# Designing a minibinder for an MTTase N-terminal domain

The target is the MTTase N-terminal domain of tRNA-2-methylthio-N(6)-dimethylallyladenosine synthase from Brucella suis.

Target sequence: RKVFVKTYGCQMNVYDSQRMADSLAAEGYVATDTPDDADLVLLNTCHIREKASEKLYSALGRLRKMKDARAADGKELTIGVAGCVAQAEGQEILRRAPNVDLVIGPQTYHRLPNALARVRG

Starting binder: NPPPPRLEGLRIFIEPAPDAPDGERVIVRLVVDHRGRRFIVEMEVPDSEADEAMDEAKRMLARAVRALQ

Backbone model:
């Protein structure tokens, strides 16, 4: 299985993205540099401004189209949102982005592999 | 305990509890949309109990979805 991590913003988010990728590597995930061949796309953003939130939802809209195309081909795509925006925007993600399967807030990244396993079944 | 059954459309949210920003206690929220209704189970638990909380919440949601079929 392959994971694509898109990291927005500061160096702290890059560090957290590396930690999450390492935890997934222990579960057999291999990092990829494109969403096109990923089984999991993880968007990691730490931003509290309205415009950065709209960039998140724009990216989620593009991923929804990709998820729908994969489903038509009998393939799954899991979409996750991480970072402080995930915690701050949880209710808005529920409302605007039903294609998001997983939301992981800061300080809980160690739970990512087990939450992912439970989403997938 | 047997593992809970797969749930189509299950979404999982995990975040630190508001009064424990270091993550010692977490909120686990599982969401399923089924036949126009949204079912949510939310539990605040110590971090060490998060996996069991997810399993219990999945079992509760699975029972609710089955009851409406």

All structures and binding changes here are computational predictions, not experimental observations.

## The strands, the helix and a loop

Problem: Is the mutant with R11->S, P16->T and R38->M predicted to bind worse than the starting design?

Solution: Yes, far worse, so the start remains the incumbent, the best design so far. In the binder's first strand, P16 rests against target Q87, P106 and T108, whereas threonine hydrogen-bonds to Q87 and touches Q107. Binder S11 stays beside target V100 and D101, while third-strand M38 loses arginine's hydrogen bond to the target L94 backbone. Losing proline's rigidity may matter, but no substitution is isolated.

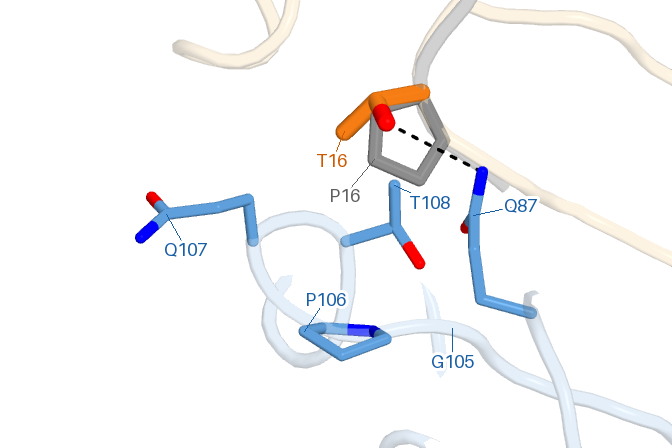
P16->T beside target Q87, P106, Q107 and T108, with the old side chain gray, the new one orange and target residues blue. Each close-up shows one of several predicted models, with close polar atoms joined by dashes; the discussion ignores those that don't recur across predictions.

Problem: Should D51->V be considered a predicted gain-of-binding substitution?

Solution: No, it loses binding. On the binder's helix, D51 forms a salt bridge with target R111, hydrogen-bonds to N114 and touches R118. Valine only lies against N114, which suggests that this basic patch favors an acid.

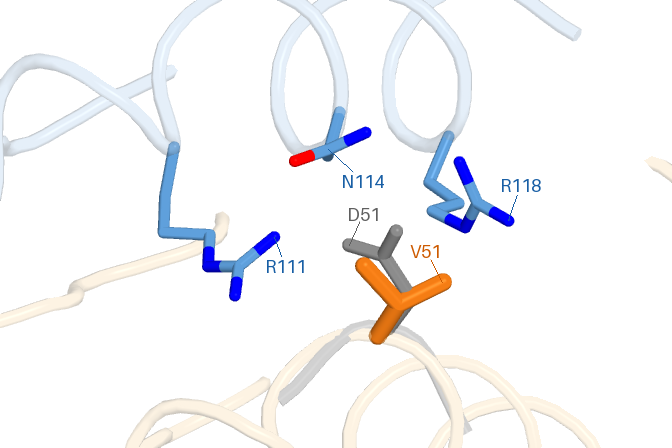
D51->V beside target R111, N114 and R118.

Problem: If E24->D were made, would predicted binding suffer?

Solution: No, it would hold about steady, and the incumbent stays. Neither acid makes lasting contact with the target from this binder loop.

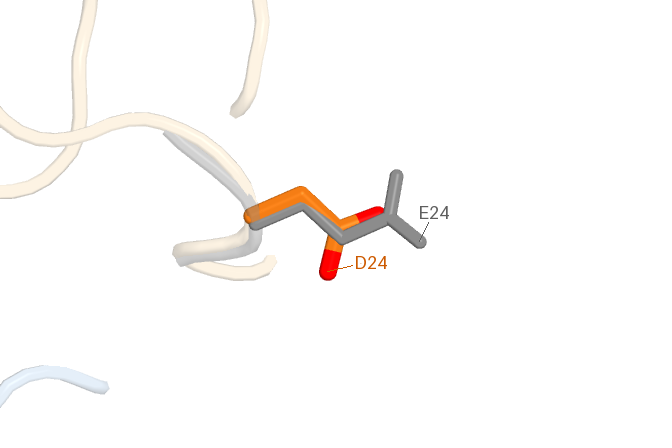
E24->D, with no target residue near enough to draw.

Problem: Is the mutant with F13->L and H34->F predicted to bind worse than the incumbent?

Solution: No, it is slightly better and becomes the incumbent. First-strand L13 keeps phenylalanine's contacts with target G90, L94 and V103 and adds Q91, while binder R11 gains a hydrogen bond to the target L94 backbone. Second-strand position 34 has no lasting target contact either way. Leucine may fit this largely nonpolar patch better, though the pair shares the credit.

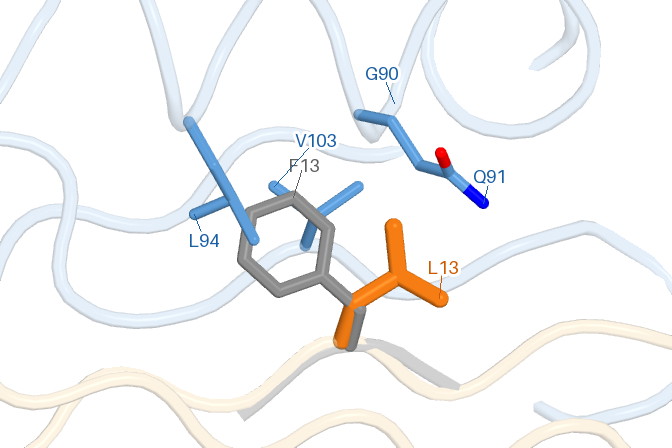
F13->L among target G90, Q91, L94 and V103.

## The helix opposite target H110, R111 and N114

Problem: Should P21->T with D51->Q count as a predicted gain of binding?

Solution: No, the pair loses binding. Binder loop position 21 only grazes target Q107 in either form. Binder Q51 hydrogen-bonds to target N114 and R118 but lacks the salt bridge to R111, so neutral hydrogen bonds may be a poor replacement for charge.

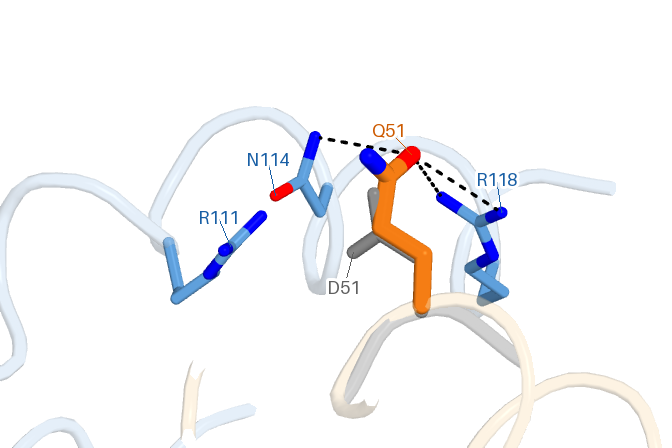
D51->Q beside target R111, N114 and R118.

Problem: If D47->S were made, would modelled binding suffer?

Solution: Yes, greatly. Binder helix residue D47 hydrogen-bonds to target H110, lies against it and forms a salt bridge with R111. Serine still hydrogen-bonds to R111 but loses the bridge and the H110 contacts. As the only substitution, it points to the importance of the carboxylate.

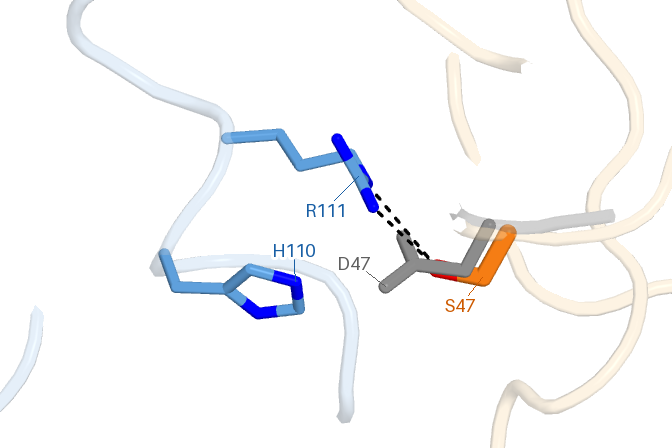
D47->S beside target H110 and R111.

## The first strand and the length of the helix

Problem: Is the mutant with E15->V, D22->N and K58->M expected to bind worse than the incumbent?

Solution: No, it is better, and all three substitutions are carried forward. First-strand V15 touches target Q87 as glutamate does, and loop position 22 still just brushes target Q107. On the helix, K58's hydrogen bond to the target R118 backbone gives way to methionine packing against that residue. Uncharged side chains may cost less to shield from water here, but their separate effects are unknown.

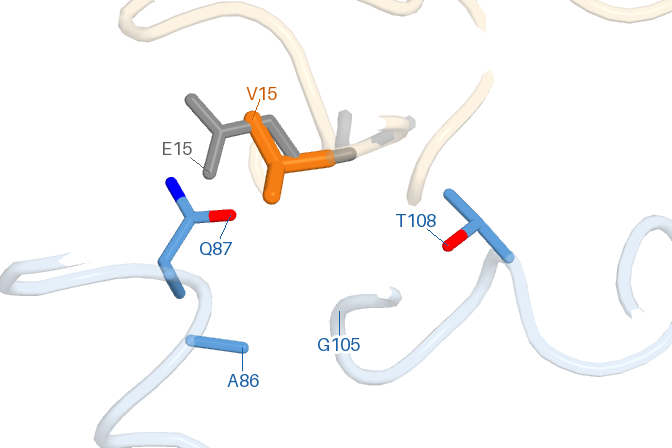
E15->V near target A86, Q87, G105 and T108.

Problem: Should E24->D with S48->R be considered a predicted gain of binding?

Solution: No, the effect is roughly neutral, and neither is kept. Binder position 24 still lacks a steady partner, and helix position 48 only skims target R111, as serine or arginine.

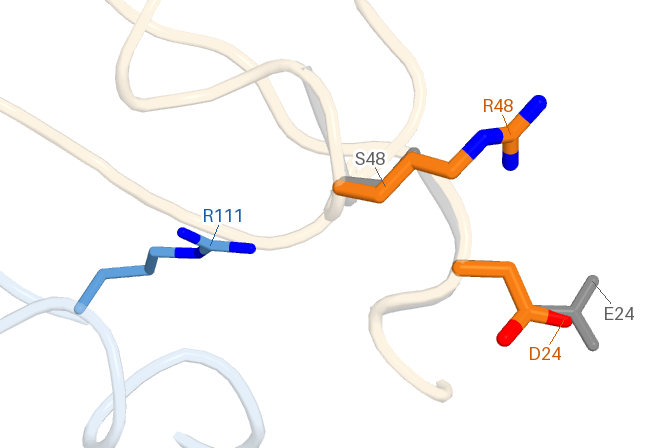
S48->R and E24->D, with target R111.

Problem: If S48->R and A57->G were made, would computed binding suffer?

Solution: No, it would stay about level, leaving the incumbent in place. Binder R48 again hardly reaches target R111. Glycine can loosen a helix, but position 57 has no lasting target contact, and the pair shows no clear cost.

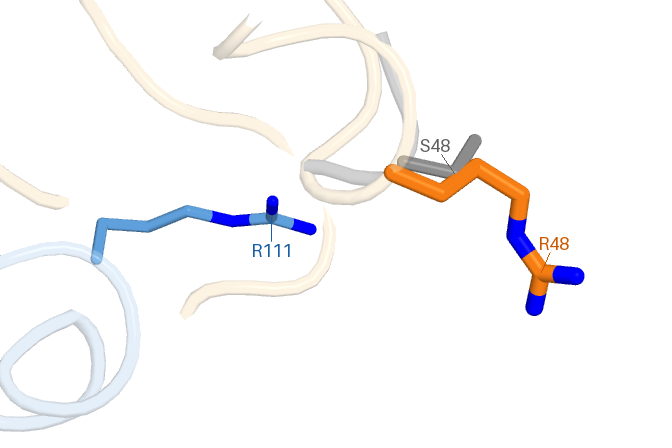
S48->R near target R111.

Problem: Is the mutant with D47->W and A50->F predicted to bind worse than the incumbent?

Solution: Yes, far worse. Binder W47 lies against target T108, H110 and R111 without aspartate's hydrogen bonds or salt bridge. One helical turn along, F50 touches target R111, as alanine does. Taken with D47->S, this suggests that bulk cannot replace the acid, although F50 may contribute to the loss.

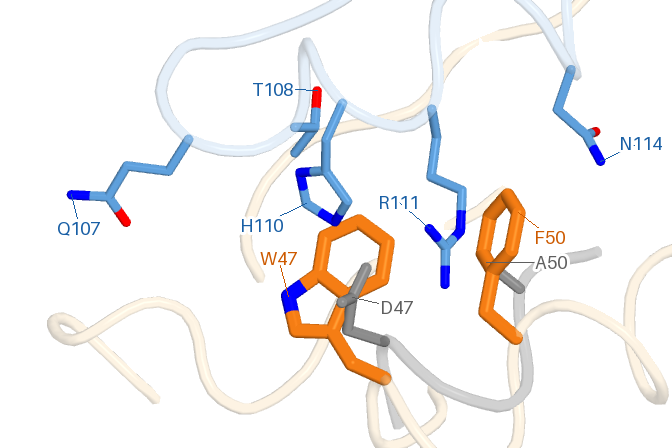
D47->W and A50->F near target T108, H110 and R111.

## The third strand and the middle of the helix

Problem: Should F39->L be considered a predicted gain-of-binding substitution?

Solution: Yes, it gains slightly and joins the incumbent. Neither side chain at this third-strand position steadily touches the target, so the contacts do not explain the gain.

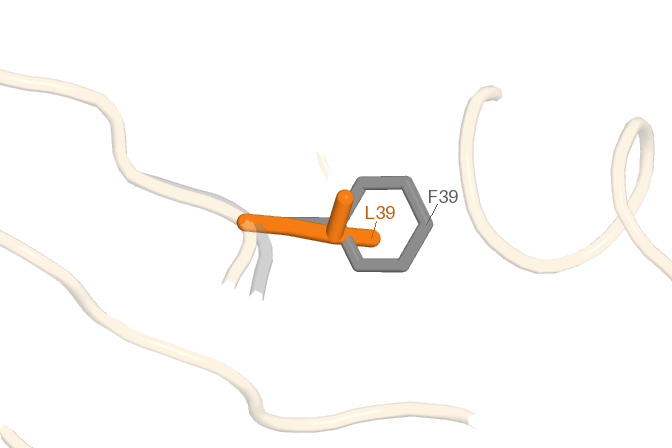
F39->L, with no target residue near enough to draw.

Problem: If R38->D, D51->V and M60->R were made, would predicted binding suffer?

Solution: No, it would hold about steady, and the incumbent stays. Binder D38 loses arginine's hydrogen bond to the target R95 backbone, and helix position 60 has no steady partner either way. Binder V51 trades the salt bridge and hydrogen bond for packing against target R111 and N114. New packing by binder L10 and I14 may compensate, but that is uncertain.

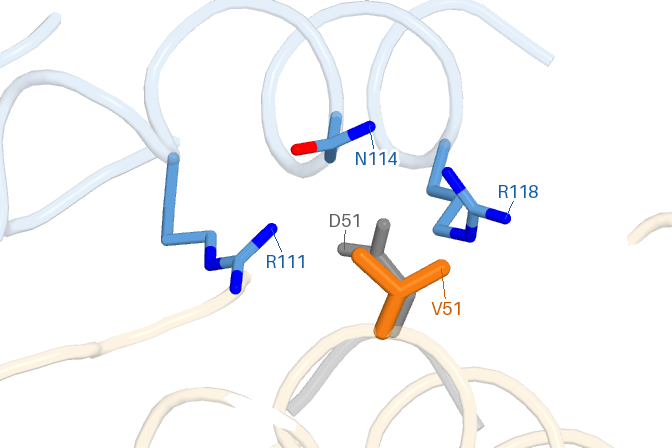
D51->V near target R111, N114 and R118.

Problem: Is D51->V alone predicted to bind worse than the present incumbent?

Solution: Yes, far worse. The binder sits differently on the target, and V51 has no lasting contact to replace aspartate's bonds to target R111 and N114. Valine's tolerance in the previous mutant therefore seems to depend on its companion substitutions.

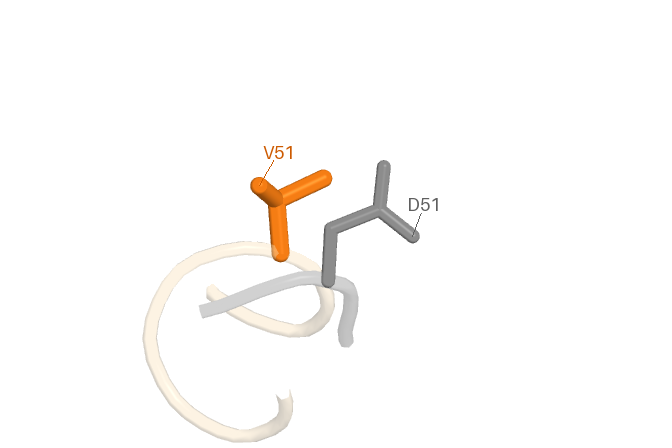
D51->V with the old binder laid onto the new pose and no target residue near enough to draw.

## Around target R111 and beyond

Problem: Should S48->R alone count as a predicted gain of binding?

Solution: No, it loses a little. Either binder residue only grazes target R111. Mild repulsion between the arginines is possible, but the contacts offer no clear cause.

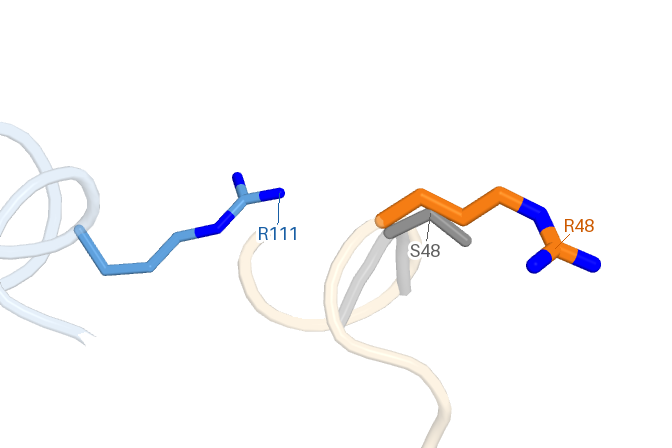
S48->R beside target R111.

Problem: If V15->Q, D51->H and D55->N were made, would modelled binding suffer?

Solution: Yes, severely. Binder Q15 keeps the contact with target Q87. On the helix, H51 hydrogen-bonds to target R111 and N114, and N55 to target R118, but the salt bridges of both aspartates disappear. Lost charge pairing is a likely cause, though D55's own share is not isolated.

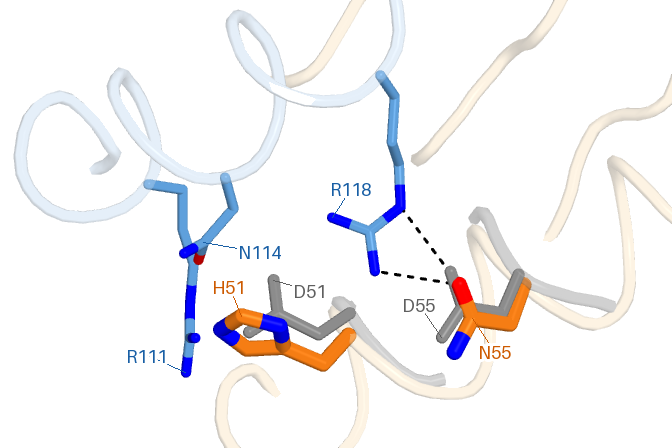
D51->H and D55->N beside target R111, N114 and R118.

Problem: Is the mutant with D33->R and S48->R expected to bind worse than the incumbent?

Solution: Yes, it is worse. Second-strand position 33 has no steady target partner, and position 48 stays at the fringe of target R111. The contacts do not explain the loss, though added positive charge may be unwelcome near an arginine-rich surface.

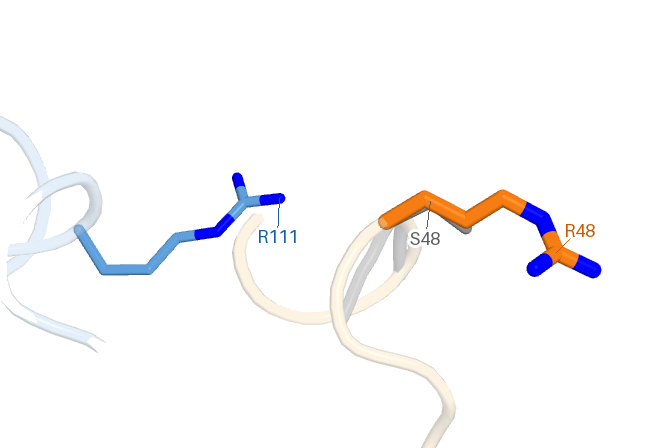
S48->R with target R111.

Problem: Should A20->S with S48->R be considered a predicted gain of binding?

Solution: No, binding is about unchanged, and neither is kept. Binder loop position 20 makes no lasting target contact as either residue, and position 48 still only brushes target R111.

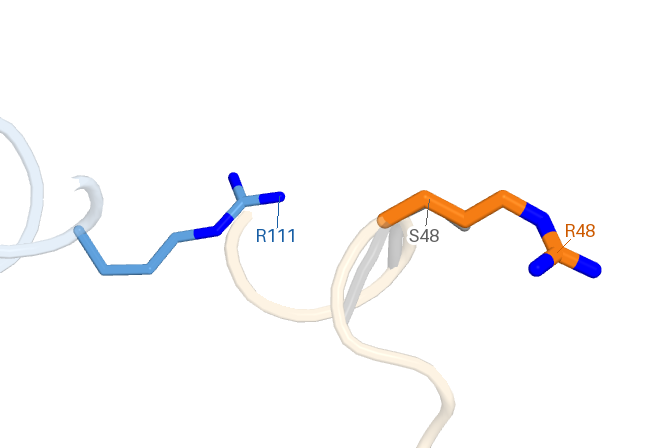
S48->R next to target R111.

## The whole interface

The best design carries F13->L, E15->V, D22->N, H34->F, F39->L and K58->M. It is predicted to bind far better than the start, and its interface is modelled with confidence.

Final binder: NPPPPRLEGLRILIVPAPDAPNGERVIVRLVVDFRGRRLIVEMEVPDSEADEAMDEAMRMLARAVRALQ

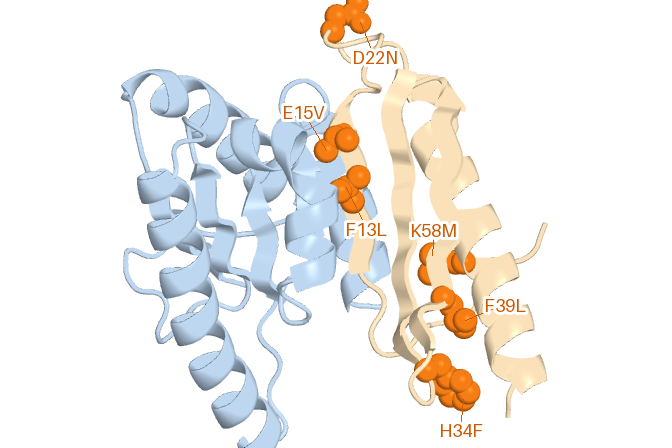
The final complex, with the target pale blue, the binder pale orange and side chains that differ from the start as orange spheres.

The predictions favor a binder whose first strand pairs with the target's, through backbone hydrogen bonds from binder I12 and I14 to target D101, V103 and G105. Nonpolar side chains suit this strand: L13 against target G90, Q91 and V103, V15 against Q87, and P16 against Q87 and T108. Methionine at helix position 58 likewise suits target R118. These side-chain preferences all come from combined substitutions, so they remain tentative.

Along the helix, the predictions favor acids: binder D47 for target H110 and R111, D51 for target R111 and N114, and, less certainly, D55 for target R118. They argue against replacing these with uncharged side chains, whether polar or hydrophobic, although one combination tolerates V51. Arginine at binder position 48 brings no predicted benefit and is best avoided, especially together with another at position 33.